The target is a phage antirepressor KilAC domain-containing protein from Eubacteriales, possibly just one domain of it: MNQIASSKNSLLVREVAKVISKSNGIIIGEKRLYEKLRVWGLVFKNSTEPKQFAVEKGYLETVEGTRETSTGVFTYRTTRVTGKGQEYILKRLLKEEEEQLSMLS

The starting binder is a nanobody: QVQLVESGGGLVQAGDSLRLSCAASGRTDGISPMAWFRQAPGKEREFVAAIREATGRTYYADSVRGRFTISKDNAKNTVNLRMNSLKSEDTAIYYCAALRSYIDDDDGLKIEVIYWGQGTQVTVSS

Modelled complex:
Amino acid sequence: MNQIASSKNSLLVREVAKVISKSNGIIIGEKRLYEKLRVWGLVFKNSTEPKQFAVEKGYLETVEGTRETSTGVFTYRTTRVTGKGQEYILKRLLKEEEEQLSMLS
Amino acid sequence: QVQLVESGGGLVQAGDSLRLSCAASGRTDGISPMAWFRQAPGKEREFVAAIREATGRTYYADSVRGRFTISKDNAKNTVNLRMNSLKSEDTAIYYCAALRSYIDDDDGLKIEVIYWGQGTQVTVSS
């Protein structure tokens, strides 16, 4: 059962890792989920920035925010996973699980 | 502690069907995959089938695909294995197992068995 059905209900990658671990029973943390995203070509290497493919497919999006500091107001960009992206990630992890189960036989 | 109890094994003829059941007692989260393994005389224990209760997704070893069906019985809270068209090579002790999937150091998905049942003997004659 998918936890998110709407693209408007995007989550941080950290939050997706939590959902996958707690609601879908595949234990994965944020760091390792980002590495999967990089290996799958959705995020640039050594970065949290979405690649064009991921944005075009509607899997990832970037949300801008602001932060006030003692020296001024700065903008920053945060990667979020759309509902479609969450479904895609789970589907790929389940396929990896299936491959591992096949190797047990 | 979680205990897994298999039932339904027995002696049958080639071509027959059997249904195995696995009841879980104790605390489970209900989201871990449940599986059946088997061990034939003189062989290593091998994967037979698995079901992911949360999604209903099923997985089968090639040797049983099309003949065996794994399912969840929600009314009885059991995981069942219906074995059709049994062959002598299906003779084995069948074990119920609870699995855990996780991402390892090199970002590969790994599967471990966290609980085993005691096993139930299936013998297919001729």
């Amino acid at each position: 059962m998918n936890q998110i059905a709407s693209s408007k209900n995007s989550l941080l990658v950290r939050e997706v890792a939590k959902v996958i671990s707690k609601s879908n029973g595949i234990i994965i943390g944020e760091k390792r989920l980002y590495e999967k995203l990089r290996v799958w070509g959705l995020v640039f290497k050594n970065s949290t920035e979405p690649k064009q493919f991921a944005v075009e497919k509607g899997y990832l999006e970037t949300v801008e925010g602001t932060r006030e500091t003692s020296t001024g107001v700065f903008t920053y960009r945060t990667t979020r996973v759309t509902g479609k992206g969450q479904e895609y990630i789970l589907k790929r992890l389940l396929k990896e699980e299936e491959e591992q189960l096949s190797m047990l036989s | 502690q979680v205990q897994l109890v298999e039932s339904g094994g027995g002696l049958v003829q080639a071509g027959d069907s059997l249904r195995l059941s696995c009841a879980a007692s104790g605390r489970t989260d209900g989201i871990s995959p449940m599986a059946w393994f088997r061990q034939a005389p003189g062989k290593e224990r091998e994967f037979v089938a698995a079901i992911r209760e949360a999604t209903g997704r099923t997985y089968y070893a090639d040797s049983v695909r099309g003949r065996f069906t794994i399912s969840k019985d929600n009314a009885k809270n059991t995981v069942n294995l219906r074995m059709n068209s049994l062959k002598s090579e299906d003779t084995a002790i069948y074990y119920c197992a609870a699995l855990r999937s996780y991402i390892d150091d090199d970002d590969g998905l790994k599967i471990e068995v966290i609980y085993w049942g005691q096993g139930t003997q299936v013998t297919v004659s001729s």

The site combines a target loop, Gly25 to Ile28, with helical stretches on either side and a helix running from Leu93 through Leu101 toward Leu104. It offers exposed backbone, hydrophobic side chains and both kinds of charge. Residues are numbered sequentially along each chain, not by an antibody scheme. All structures and binding effects here are computed, and none was measured. Each mutant is compared with the template, the best design so far, which is initially the starting nanobody.

What does S101D do, given that Ser101 in CDR3 lies against the target's Ile26 and hydrogen-bonds to Glu97 and the Ile27 backbone? It is predicted to diminish binding. The pose shifts, and Asp101 merely packs on Ile27, with the hydrogen bonds gone. A carboxylate probably makes a poor neighbour for Glu97, to which serine can donate a hydrogen bond.

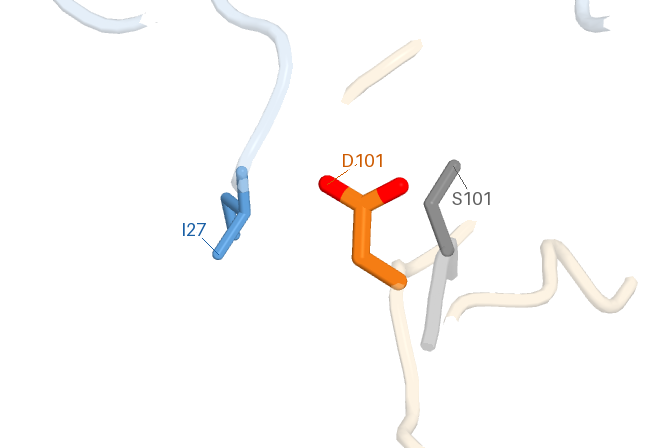
S101D beside target Ile27, with the old binder laid onto the new pose, the old side chain gray, the new one orange and target residues blue. Throughout, dashed lines are the polar contacts of just the one model drawn; some don't hold up in repeat predictions, and the text doesn't count them.

Leu99 in CDR3 only grazes the target's Leu101, so how does L99R fare? It ranks far lower, and no reliable pose emerges. So faint a contact does not explain the result, though a long, charged side chain may disturb the base of the binder's loop.

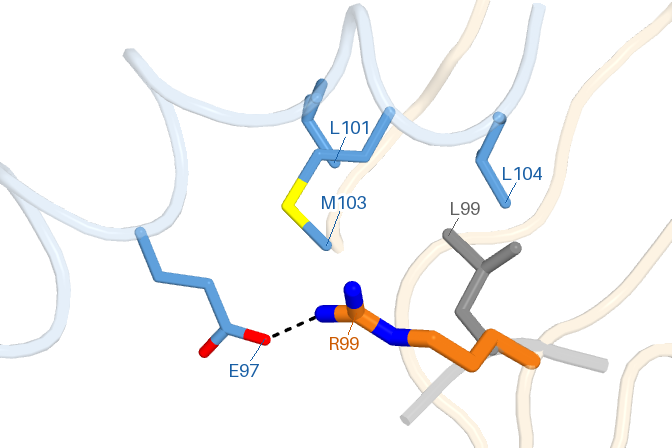
L99R with target Glu97, Leu101, Met103 and Leu104.

Arg52 in CDR2 forms a salt bridge with the target's Glu97, hydrogen-bonds to the Asn24 backbone and touches Leu94, while Ile111 in CDR3 rests on Glu97, Gln100 and Leu101. What follows from R52T+I111F? The modelled interface deteriorates sharply, and the nanobody cannot be placed with confidence. Threonine lacks arginine's reach and charge, and phenylalanine may crowd the helix, but either substitution could be responsible.

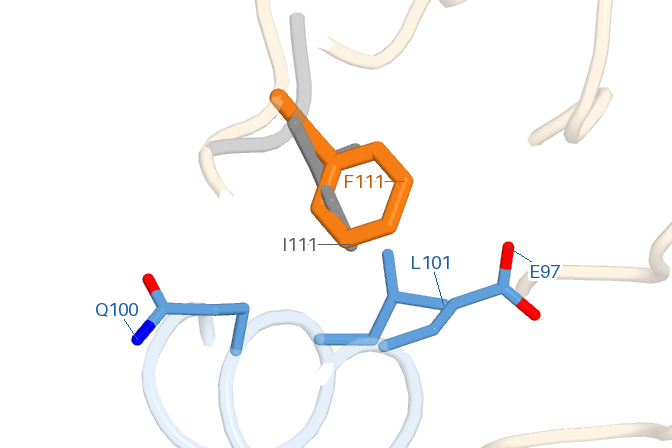
I111F with target Glu97, Gln100 and Leu101.

Asp107 in CDR3 pairs with the target's Arg32, sits against the like-charged Glu35 and hydrogen-bonds through its backbone to Lys36. How does D107G compare? It is predicted to boost binding and becomes the template. Gly107 keeps the bond to Lys36, while binder Ile103 gains a backbone hydrogen bond to Arg32 and binder Leu109 reaches Leu93. Relief from repulsion by Glu35 plausibly outweighs the lost salt bridge.

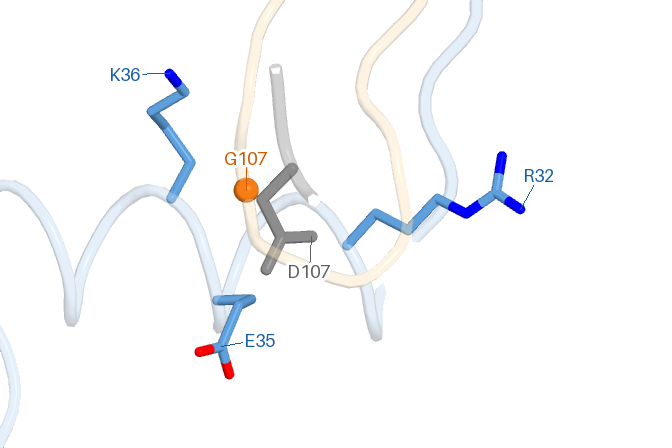
D107G with target Arg32, Glu35 and Lys36.

With Gly107 holding the target's Lys36 through backbone alone, what comes of G107V? The ranking hardly moves, so glycine stays. Valine retains the hydrogen bond and packs on Glu35 and Lys36, but binder Leu109 loses Leu93. This suggests that the earlier gain came from removing aspartate more than from glycine's flexibility.

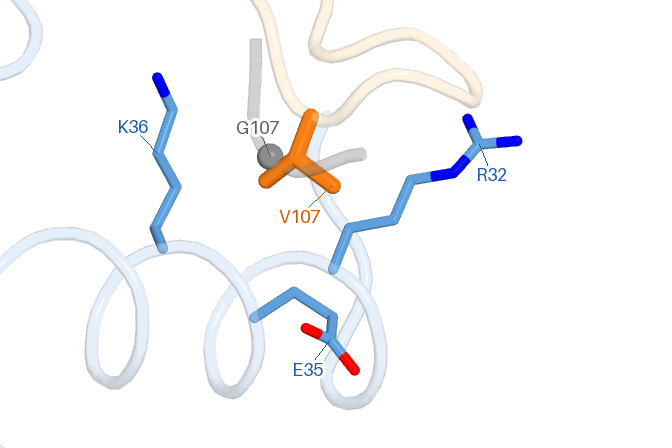
G107V with target Arg32, Glu35 and Lys36.

Asp105 in CDR3 also forms a salt bridge with the target's Arg32. What is the effect of D105S? Predicted binding is essentially unchanged, and the template stands. Ser105 only brushes Arg32 and Glu35. The bridge seems to contribute little, perhaps because water competes well for such charges.

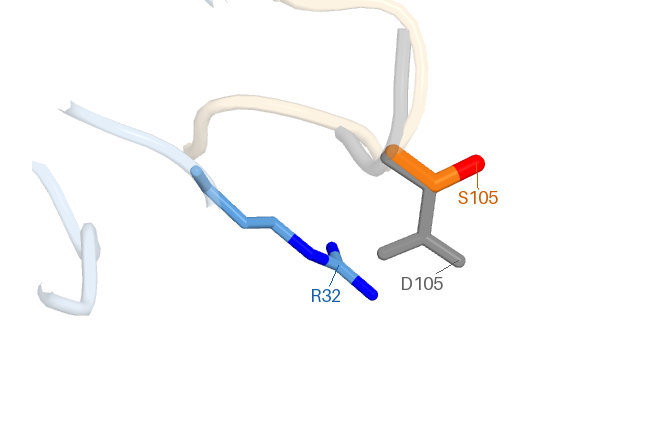
D105S beside target Arg32.

What about I31G+S101D, where Ile31 in CDR1 leans on the target's Gly25, and Ser101 contacts Ile26, Ile27 and Glu97? This mutant ranks far lower. Gly31 scarcely reaches Gly25, and Asp101 loses serine's hydrogen bonds while sitting near the like charge of Glu97. That fits the result for S101D alone. Glycine may add to the damage, but it is not tested by itself.

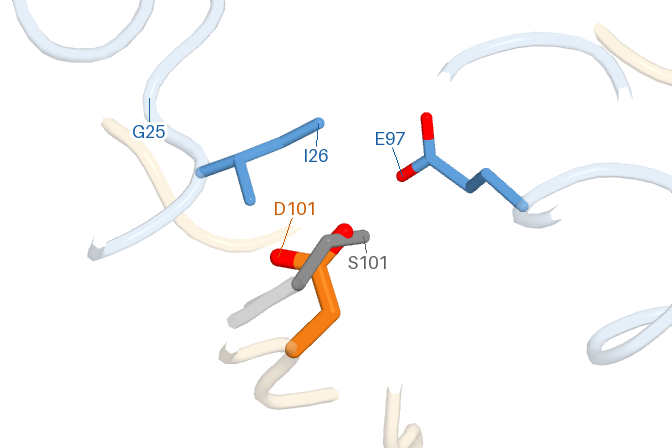
S101D with target Gly25, Ile26 and Glu97.

Asp106 in CDR3 has only glancing contact with the target's Glu35 and Val39. How does the charge reversal D106R turn out? It ranks level with the template and is not kept. Arg106 is just as loosely engaged and forms no salt bridge with Glu35, so the side chain probably faces mostly solvent.

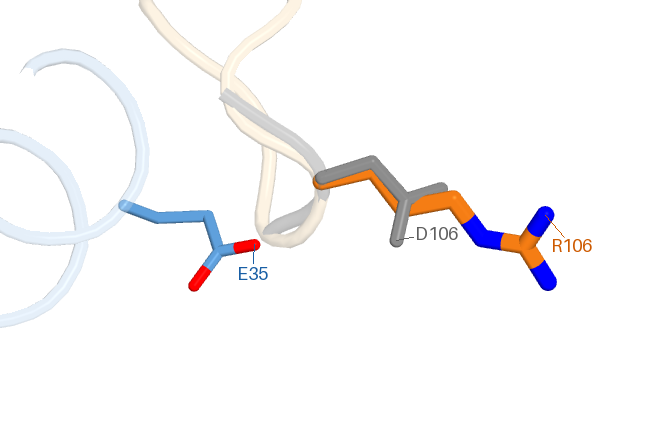
D106R beside target Glu35.

Ala54 in CDR2 has no consistent contact with the target. What happens with A54K? The modelled interface improves, and this mutant is the new template. Lys54 hydrogen-bonds to the backbone of the target's Lys22. Binder Arg52 now packs on Asn24, and binder Arg57 trades its salt bridge with Glu98 for contact with Leu94. Lysine's length likely lets it reach a carbonyl left available at the end of a helix.

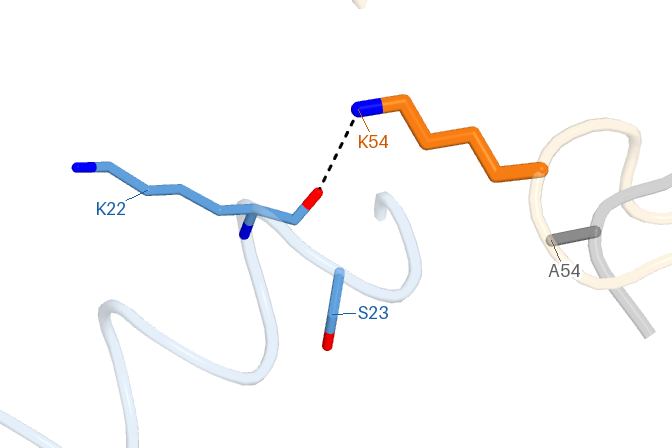
A54K with target Lys22 and Ser23.

In CDR3, Leu109 lies on the target's Leu93, Glu96, Glu97 and Gln100, and Ile111 on Glu97, Gln100, Leu101 and Leu104. Where does L109H+I111V rank? It comes out about even, and the template is retained. His109 gives up Gln100 but hydrogen-bonds to Glu96 and the Leu93 backbone, while Val111 loses Leu101. New polar bonds may offset the reduced packing.

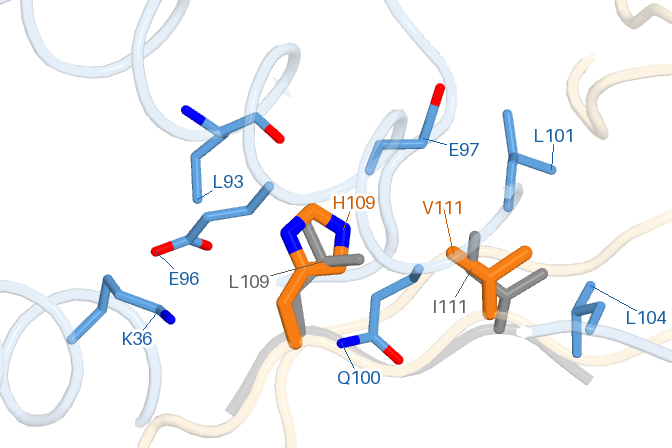
L109H+I111V with target Lys36, Leu93, Glu96, Glu97, Gln100, Leu101 and Leu104.

Ile103 in CDR3 packs on the target's Ile28, Arg32 and Lys36 and uses its backbone to bond with Ile27 and Arg32, while Leu109 covers the helix from Leu93 to Gln100. What does I103G+L109I do? It is predicted to diminish binding greatly. Gly103 keeps the backbone bonds but none of the packing, and Ile109 loses Glu96 and Glu97. Backbone bonding seems insufficient without side-chain cover, although the two losses cannot be weighed separately.

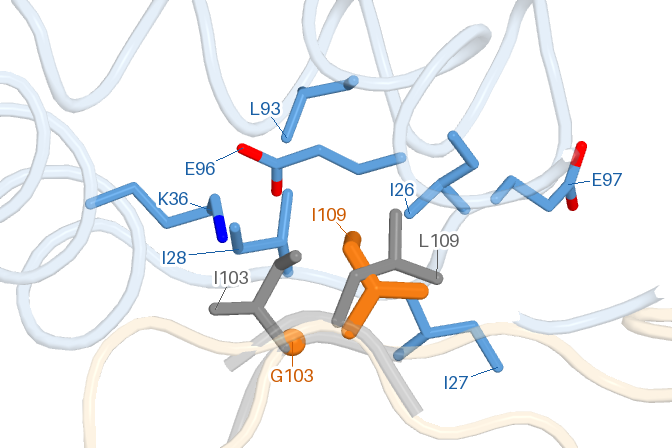
I103G+L109I with target Ile26, Ile27, Ile28, Lys36, Leu93, Glu96 and Glu97.

Binder Arg52 spans the site, packing on and hydrogen-bonding to the target's Asn24 while pairing with Glu97. How does R52S fare? The modelled interface deteriorates. Ser52 hardly meets Glu97 or Leu101, and the pose moves. Binder Arg57 regains its salt bridge with Glu98, but this apparently cannot replace a long, positive side chain tying two parts of the target together.

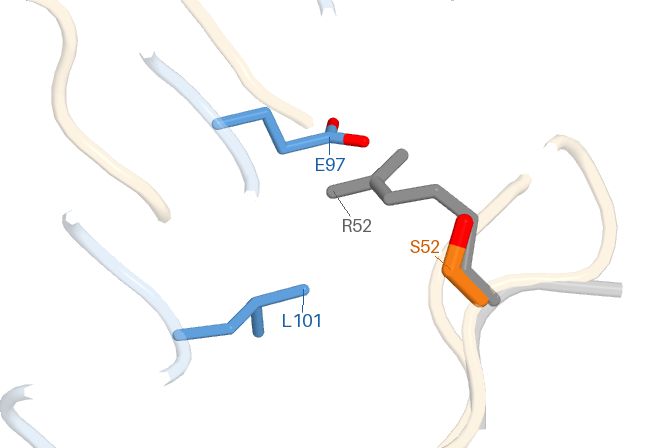
R52S with target Glu97 and Leu101, the old binder laid onto the new pose.

Binder Asp106 still just skims the target's Glu35 and Val39, so what is expected from D106S? Predicted binding holds steady, and aspartate remains. Serine makes the same faint contacts. With negative, positive and neutral residues ranking alike, this position appears to matter little.

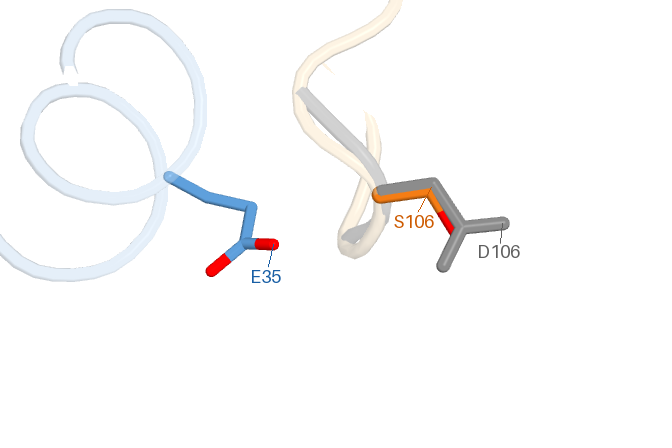
D106S beside target Glu35.

Pro33 in CDR1 makes marginal contact with the target's Glu97, and binder Ile111 rests on Glu97, Gln100, Leu101 and Leu104. What results from P33L+I111V? The mutant ranks higher, and both substitutions enter the template. Leu33 packs on Glu97 and Leu101, while Val111 keeps only Glu97 and Gln100. Binder Ser32 gains a hydrogen bond to the Gly25 backbone. Leucine may take over the covering of Leu101 and let CDR1 settle differently, but neither substitution is tested alone.

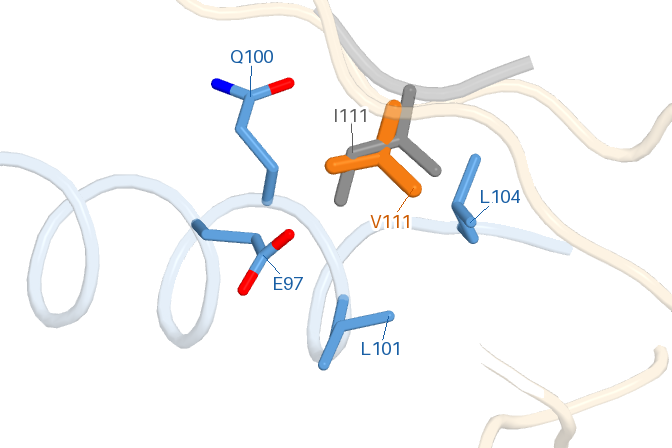
I111V with target Glu97, Gln100, Leu101 and Leu104.

In CDR2, Arg57 touches the target's Leu94, and Tyr59 hydrogen-bonds to Glu97 and lies over Glu98 and Leu101. How does R57S+Y59V compare? Its rank is much the same, and it is not adopted. Ser57 has no lasting contact, and Val59 keeps the packing without the hydrogen bond. Binder Arg52 exchanges Asn24 for Leu94, which may partly compensate. Packing seems to count for more than the hydroxyl at position 59.

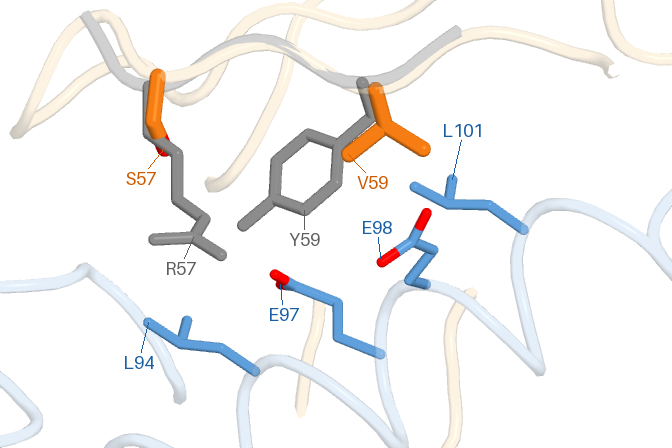
R57S+Y59V with target Leu94, Glu97, Glu98 and Leu101.

What happens with R100S+D104S in CDR3, where Arg100 rests on the target's Ile27 and Asp104 barely reaches Arg32? The modelled interface neither improves nor deteriorates appreciably, leaving the template as it is. The serines only graze those same partners. Neither original side chain seems essential, perhaps because neighbouring binder residues already hold Ile27 and Arg32.

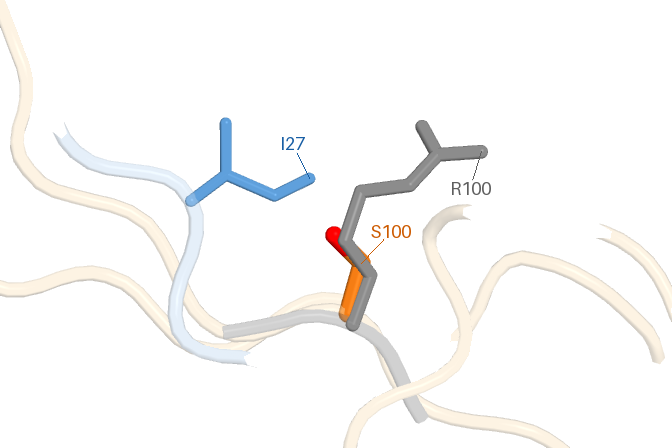
R100S beside target Ile27.

Binder Arg57 lies on the target's Leu94, and Gly107 bonds through its backbone to Lys36. How does R57M+G107Q turn out? It is predicted to diminish binding. Met57 still touches Leu94, and Gln107 keeps the backbone bond while adding contact with Glu35. The contacts do not explain the decline, and it cannot be assigned to either substitution.

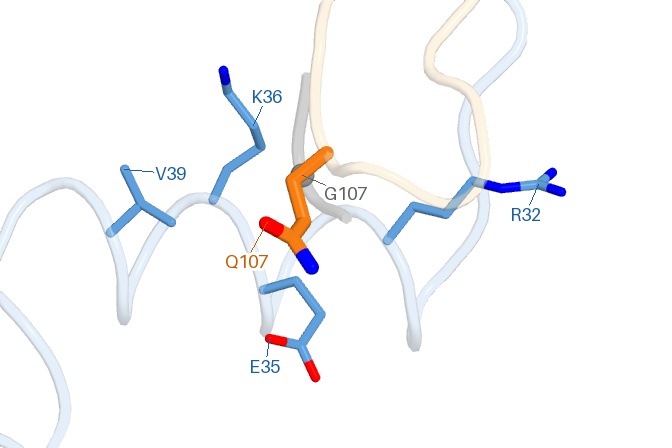
G107Q with target Arg32, Glu35, Lys36 and Val39.

Binder Ile103 packs on the target's Ile28, Arg32 and Lys36 and bonds to Ile27 and Arg32, whereas Lys110 in CDR3 only brushes Gln100. What comes of I103V+K110G? It ranks on a par with the template and is not carried forward. Val103 preserves all of isoleucine's contacts, and Gly110 makes no steady ones. A smaller branched side chain appears to be enough at position 103.

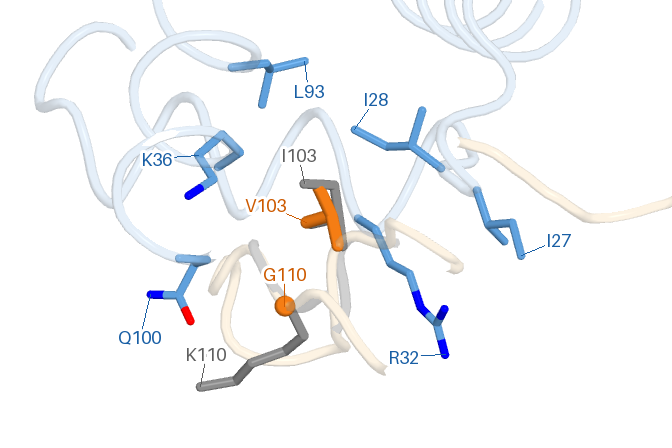
I103V+K110G with target Ile27, Ile28, Arg32, Lys36, Leu93 and Gln100.

The best design overall carries P33L+A54K+D107G+I111V. It ranks far higher than the starting nanobody, and its interface is predicted with confidence.

Its sequence is: QVQLVESGGGLVQAGDSLRLSCAASGRTDGISLMAWFRQAPGKEREFVAAIREKTGRTYYADSVRGRFTISKDNAKNTVNLRMNSLKSEDTAIYYCAALRSYIDDDGGLKVEVIYWGQGTQVTVSS

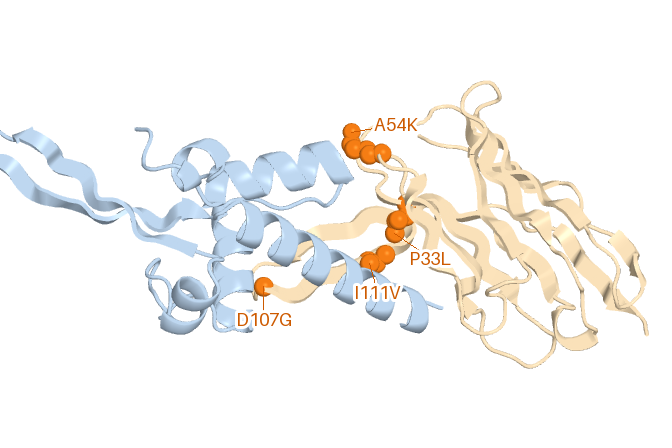
The final complex, with the target pale blue, the binder pale orange and side chains that differ from the start as orange spheres.

The predictions favor a binder that holds the target's loop and the Glu97 helix together. CDR3 pairs backbone to backbone with target Ile27 through binder positions 101 and 103. The first suits a small hydrogen-bond donor such as serine, and the second a branched hydrophobic residue, isoleucine or valine, against Ile28, Arg32 and Lys36. In CDR2, long positive side chains are favored, with Arg52 linking the target's Asn24 to Glu97 and Lys54 reaching toward Lys22.

Along the helix, the best model covers the target from Leu93 to Leu104 with binder Leu33, Tyr59, Leu109, Val111 and the framework's Phe37 and Phe47. Glycine or valine suits binder position 107, while positions 100, 104, 105, 106 and 110 tolerate the substitutions tried.

The predictions argue against aspartate at binder position 101 or 107, near the target's Glu97 and Glu35, against arginine at 99, and against shortening Arg52. Glycine at 103 and phenylalanine at 111 are also suspect, although each appears only alongside another substitution.